Mutations in a nanobody directed at Cas2

The nanobody covered a surface formed mostly by β-strands, with adjoining loops, on the bacterial CRISPR-associated endoribonuclease Cas2. Nothing here was measured: every structure and outcome is a computed prediction.

Target sequence: MARRRHLIAYDIADERRLRRVVKVMESYGERLQYSVFLCDMSPGGLARWRSEILDVIDLSVDSVVVIDVGSPGQEDLTVIGAPRTLPRSGAMIV

Starting nanobody: QVQLVESGGGLVQAGGSLRLSCTASGRTISSLLIAWFRQAPGKEREFLATVDGSRGSTYYMDSVKGRFTISRDKGKNTVYLQMDSLKPEDTAVYYCTAIDLSRRPSVYWGQGTQVTVSS

Structure prediction before any mutation:
């Protein structure tokens, strides 16, 4: 399947976890700024990335947002982190 | 609970300039990551640039680097996109996006503002 471009932003509460998250992110894409990456991933690549990130972050205090930037007007949103109400649409939050 | 309103779009001649505004309500822009996108008819949405609301640091995609500049006015809770040296291929609807990485991570989109660059 074709790769899609993802803007990924995160807030990691612990410095050790942050370093590990950055290492995962660097294997998937380009760092744009302190806590923002741009990653071109197929659906399979995205699934692998999600699994690796979930192995590193602490769901109770860390947050990760993923936006598919090639999908205008359809907002796909996935939330990873503390228990929350999922938005109906938008970018994927992992 | 963040609302975004874009403004400043319009018709401009090639080589001209426009300044777009993205005004937020509900949250201070200092706590948000703001990104600019555009979409031309029949094309996929294109990521252009981003600014970290707390640090003020910016990033620009190569297609707009050197021509577009992001600035902020915290007092007006507004992010600006200054667009210089405009080309017909810059014609699109421009969107701002707010990314909130707080306890309830969320993404908010504005309604968009049309920019038309005539040759």
């Amino acid at each position: 399947m074709a790769r899609r471009r993802h803007l990924i932003a995160y807030d990691i509460a612990d410095e050790r976890r942050l370093r590990r998250v950055v290492k995962v992110m660097e294997s998937y894409g380009e760092r744009l700024q302190y806590s923002v990456f741009l990653c071109d991933m197929s659906p399979g690549g995205l699934a692998r990335w999600r699994s690796e990130i979930l192995d590193v972050i602490d769901l109770s205090v860390d947050s990760v947002v993923v936006i598919d930037v090639g999908s205008p007007g359809q907002e796909d949103l996935t939330v990873i982190g503390a228990p929350r109400t999922l938005p109906r649409s938008g970018a994927m939050i992992v | 609970q963040v609302q975004l309103v874009e403004s400043g779009g319009g018709l401009v001649q090639a080589g001209g300039s426009l300044r777009l505004s993205c005004t937020a309500s509900g949250r201070t822009i200092s706590s948000l990551l703001i990104a600019w996108f555009r979409q031309a008819p029949g094309k996929e949405r294109e990521f252009l640039a981003t600014v970290d609301g707390s640090r003020g640091s910016t990033y620009y995609m190569d297609s707009v680097k050197g021509r577009f500049t992001i600035s902020r006015d915290k007092g007006k809770n507004t992010v600006y996109l200054q667009m210089d040296s405009l080309k017909p291929e810059d014609t699109a609807v421009y969107y701002c996006t707010a990314i909130d990485l707080s306890r309830r991570p969320s993404v908010y989109w504005g309604q968009g503002t049309q920019v038309t660059v005539s040759s």

Numbering is sequential along each chain rather than by an antibody scheme. All mutations were in the nanobody, and each design was compared with the baseline, the best design up to that point.

Design 1. L33I, L101Q and S102R were predicted to weaken binding. The nanobody kept its contacts from position 33 to target V36 and from 102 to target S63. In CDR3, Q101 gained contacts with target D11 and S63 but lost leucine's packing against target V65, a nonpolar contact that glutamine may suit poorly.

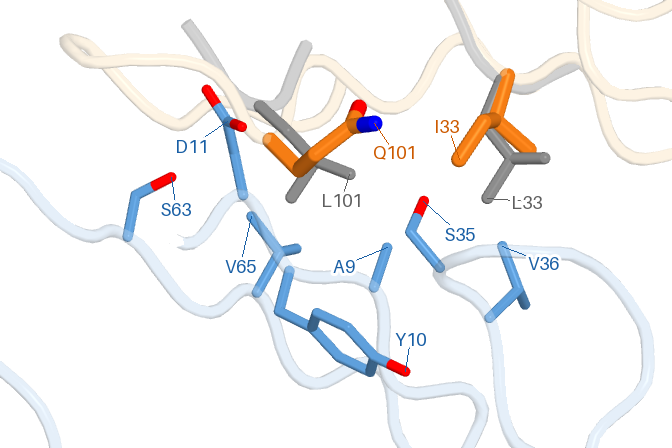
L101Q and L33I near target A9, D11, V36 and V65, with the old nanobody overlaid on the new pose, old side chains gray, new ones orange and target residues blue. The close-ups each come from a single predicted structure, whose polar contacts are dashed; some don't hold up in repeat predictions, and the text doesn't count them.

Design 2. L33I with R55K was also predicted to weaken binding. The new side chains met target V36 and Y34, respectively, as the old ones had. The pose shifted, but the contacts did not explain the decline.

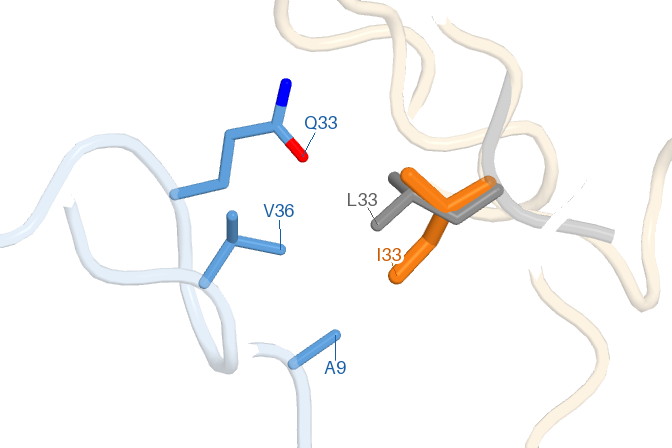
L33I beside target A9, Q33 and V36.

Design 3. R55K, S57G, R104H and P105W were predicted to weaken binding greatly, and no reliable pose emerged. Glycine removed a side chain that had hydrogen-bonded to target Q33, while tryptophan added bulk where proline had rested against target S63 and I93. Either may have contributed.

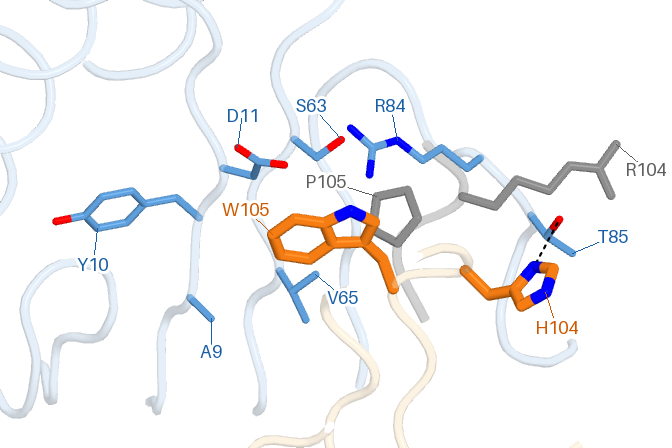
P105W and R104H near target S63, V65 and R84.

Design 4. S102H and V107F gave weaker predicted binding and an uncertain pose. Serine had formed a backbone hydrogen bond with target S63, and valine had packed against target I67. The larger rings may have fitted poorly there.

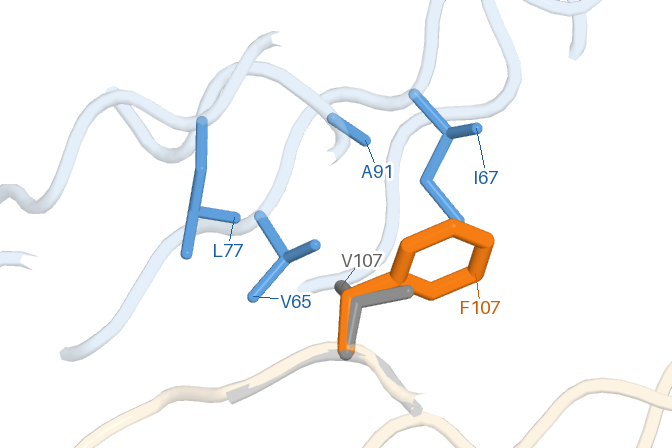
V107F, overlaid on the earlier pose, near target V65, I67 and L77.

Design 5. L33T, T50Q and R103W were predicted to weaken binding sharply, leaving the pose unresolved. Of the replaced residues, only L33 had made a firm contact, with target V36. Smaller, more polar threonine may have covered that valine less well.

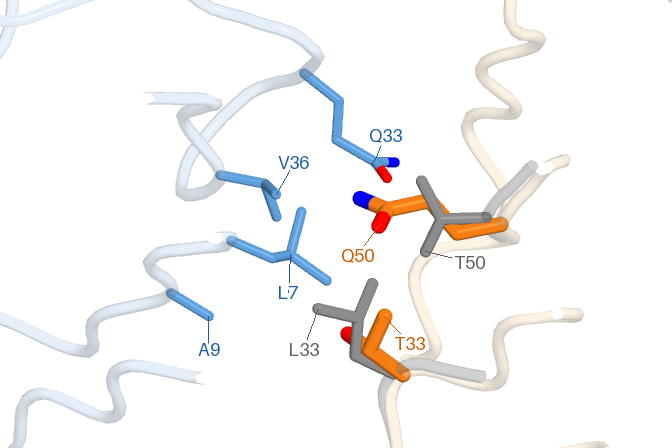
T50Q and L33T, overlaid on the earlier pose, near target Q33 and V36.

Design 6. V51Y, D52H and Y108D were predicted to strengthen binding and formed the new baseline. In CDR2, D52 had only grazed target Q33, whereas H52 packed against target Y34. Nanobody position 51 remained marginal, and 108 still lacked a steady contact. Ring-to-ring packing was a plausible, though not isolated, source of the gain.

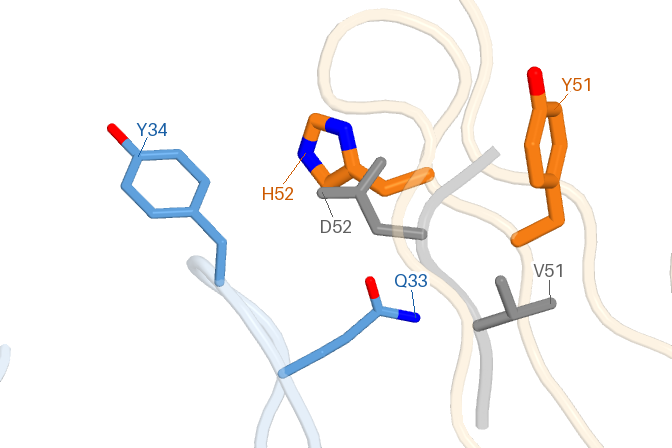
D52H and V51Y beside target Q33 and Y34.

Design 7. I29V, R55K, T97L and L101F were predicted to strengthen binding and were all carried forward. F101 lay across target A9, Y10, S63 and V65, as leucine had, and also reached D11. L97 turned a glancing contact with target I67 into packing, K55 stayed on target Y34, and V29 made no steady contact. The added nonpolar surface may have outweighed the loss of backbone hydrogen bonds to target S63 and of packing by nanobody I99 and V107 on target I67.

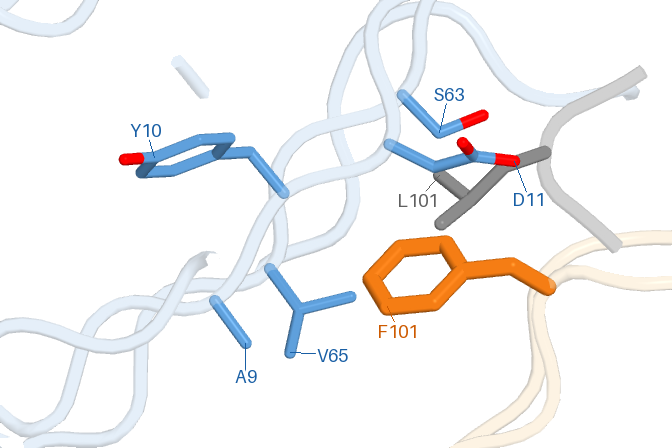
L101F against target A9, Y10, D11, S63 and V65.

Design 8. L33I and R104G were predicted to strengthen binding, and the baseline took on both. I33 stayed on target V36, and G104 brushed target R84, where arginine had made no steady contact. Nanobody H52 gained a backbone hydrogen bond with target Q33, and I99 packed against target A9 and I67. Glycine may have let CDR3 settle closer. L33I had also appeared in two weaker designs, so its own contribution was unclear.

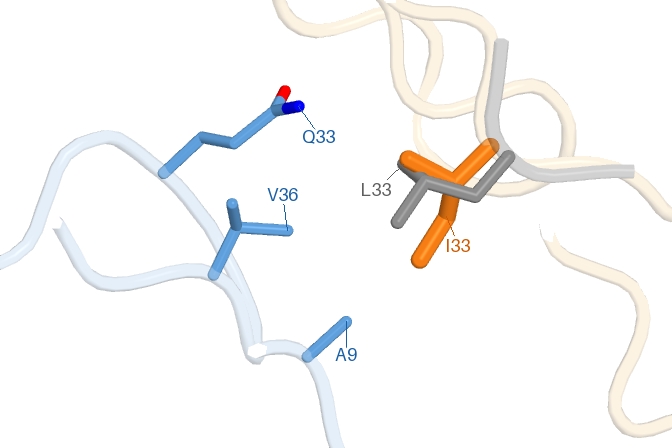
L33I beside target A9, Q33 and V36.

Design 9. Y59L and F101L were predicted to weaken binding substantially. L59 still met target L32, and L101 traded packing on target S63 for a backbone hydrogen bond. Nanobody R45, F47 and H52 lost contacts with target V69, L38 and Q33, respectively, suggesting that the smaller side chains supported the wider interface less well.

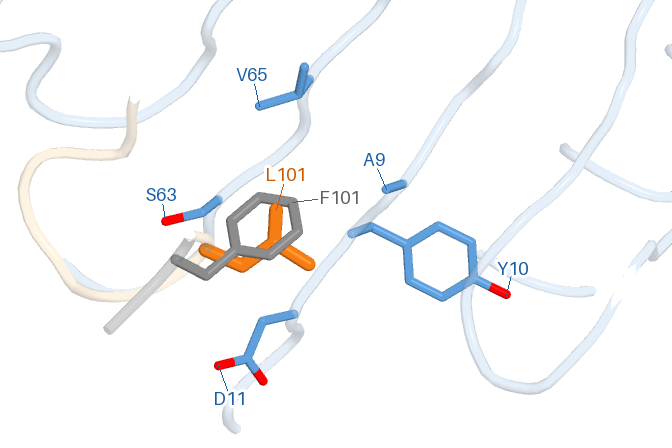
F101L against target A9, Y10, D11, S63 and V65.

Design 10. With H52D and F101L, predicted binding fell steeply. These reversions removed packing on target Y34 and S63, respectively, and the backbone hydrogen bond with target Q33. Nanobody R45 again lost its bond to target V69. The result supported the two rings as a pair without separating their effects.

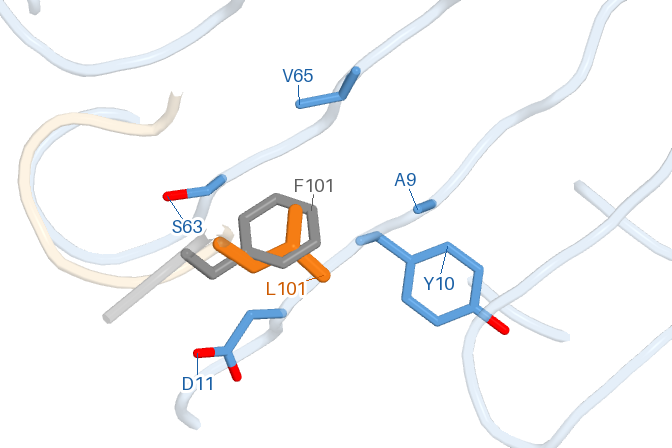
F101L near target A9, Y10, D11, S63 and V65.

Design 11. T58N, Y59N and F101L were predicted to weaken binding markedly, with no dependable pose. Nanobody T58 had been peripheral, but polar asparagine was probably a poor substitute for the tyrosine ring on target L32, and leucine again reduced the surface at 101.

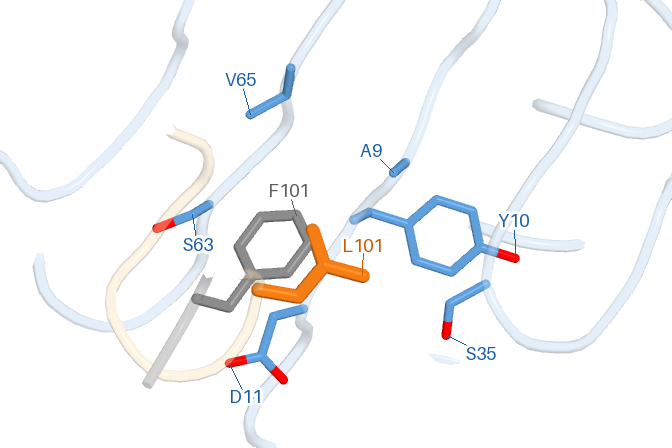
F101L, overlaid on the earlier pose, near target A9, Y10 and V65.

Design 12. F101H, R103Y and G104E led to much weaker predicted binding, and the complex could not be modelled reliably. Histidine put a polar ring where phenylalanine had covered target A9 and V65. The other mutations may have disturbed the loop where nanobody R103 had formed a backbone hydrogen bond with target R84.

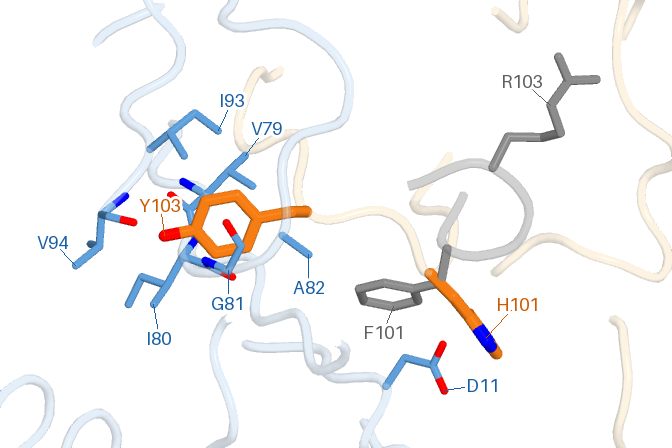
F101H and R103Y, overlaid on the earlier pose, near target D11, V79 and A82.

Design 13. I33F and Y59D were predicted to weaken binding considerably. F33 still touched target V36, but D59 left target L32 for Q33, and nanobody M61 met L32 instead. The pose shifted, costing framework residues R45 and F47 their contacts with target V69, and F47 its contact with L38. Extra bulk at 33 or charge beside the leucine could have been responsible.

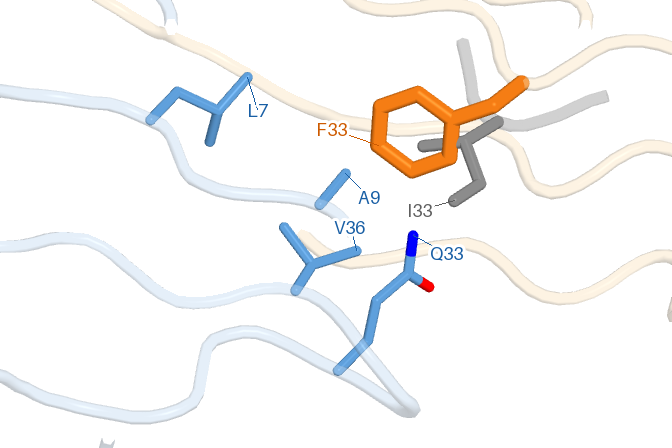
I33F beside target L7, A9, Q33 and V36.

Design 14. H52M, R103N and P105L were predicted to weaken binding by a wide margin. M52 packed against target Q33 and Y34 without the backbone hydrogen bond, and N103 lost target R84. L105 kept target V79 and exchanged S63 for V65 and P83, while nanobody I99 lost target A9 and I67. The new packing apparently did not compensate.

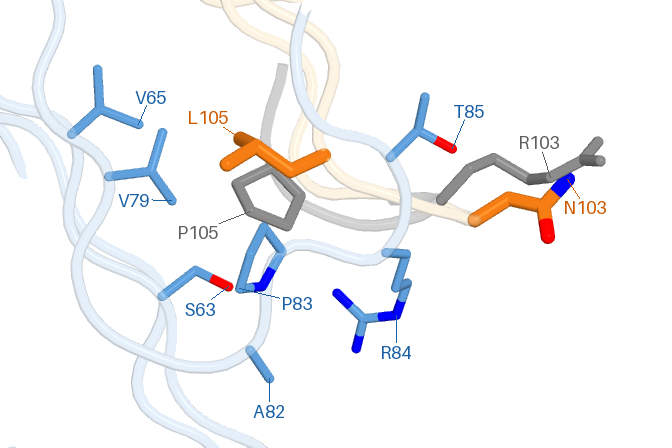
P105L and R103N near target V65, V79, P83 and R84.

Design 15. H52W, K55I, S57Q and F101K produced a large predicted loss of binding and no trustworthy pose. The first three altered residues that had held target Q33 and Y34. Lysine brought a charge to the partly nonpolar site covered by F101, which nearby target D11 may not have offset.

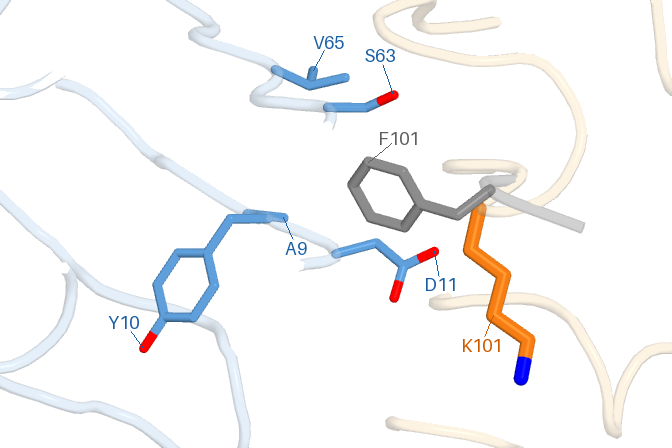
F101K, overlaid on the earlier pose, near target A9, D11 and V65.

Design 16. H52Y, F101I and P105F were predicted to weaken binding severely, and the pose was uncertain. Larger rings replaced histidine at target Y34 and proline at target S63 and V79, while branched isoleucine replaced the flat ring over target A9 and V65. Poor shape matching was a possible cause.

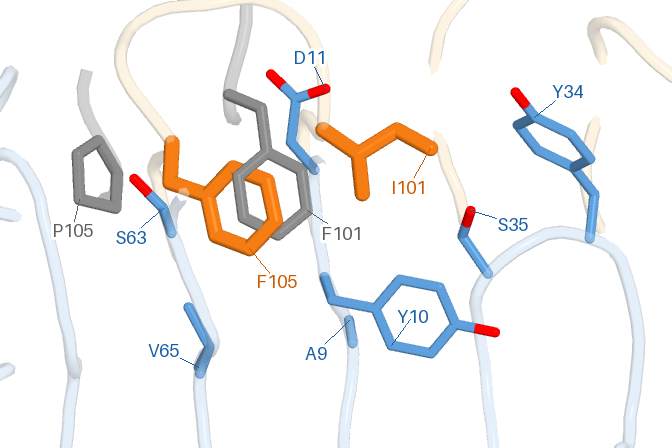
P105F and F101I near target A9, Y10, S63 and V65.

Design 17. I33S, Y59F and F101Y were predicted to weaken binding greatly, without a reliable pose. Serine removed most of the side chain that had covered target V36. The aromatic swaps removed a hydroxyl near target L32 and added one near target A9 and V65, and neither could be judged separately.

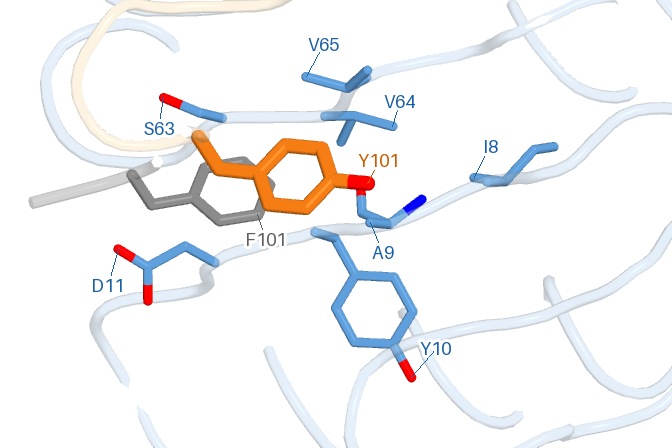
F101Y, overlaid on the earlier pose, near target A9, Y10, S63 and V65.

Design 8 was the best overall, with a confidently modelled interface and much stronger predicted binding than the start. It carried I29V, L33I, V51Y, D52H, R55K, T97L, L101F, R104G and Y108D.

Final nanobody: QVQLVESGGGLVQAGGSLRLSCTASGRTVSSLIIAWFRQAPGKEREFLATYHGSKGSTYYMDSVKGRFTISRDKGKNTVYLQMDSLKPEDTAVYYCLAIDFSRGPSVDWGQGTQVTVSS

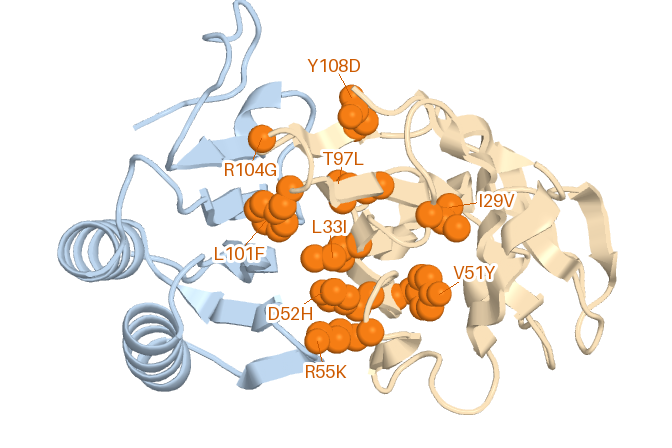
The final complex, with the target pale blue, the nanobody pale orange and side chains that differ from the start as orange spheres.

Although no mutation was tested alone, the predictions favored nonpolar coverage of the target's strands. Nanobody F101 spanned target A9, Y10, D11, S63 and V65, aliphatic L97, I99 and V107 shared target I67, and isoleucine or leucine at 33 covered target V36. Framework F37, F47 and M61 together covered target L7, L32, L38 and V69. Around this core, nanobody E44 formed a salt bridge with target R4, and R45 hydrogen-bonded to the backbone of target V69 and S71.

In CDR2, the predictions favored H52 against target Q33 and Y34, small hydroxyl-bearing T50 and S57 bonding to Q33, and Y59 on target L32. In CDR3, they favored keeping R103, G104 and P105. They disfavored combinations that replaced F101, H52 or Y59, put polar or aromatic side chains at nanobody position 33, or added bulk at 105 or 107.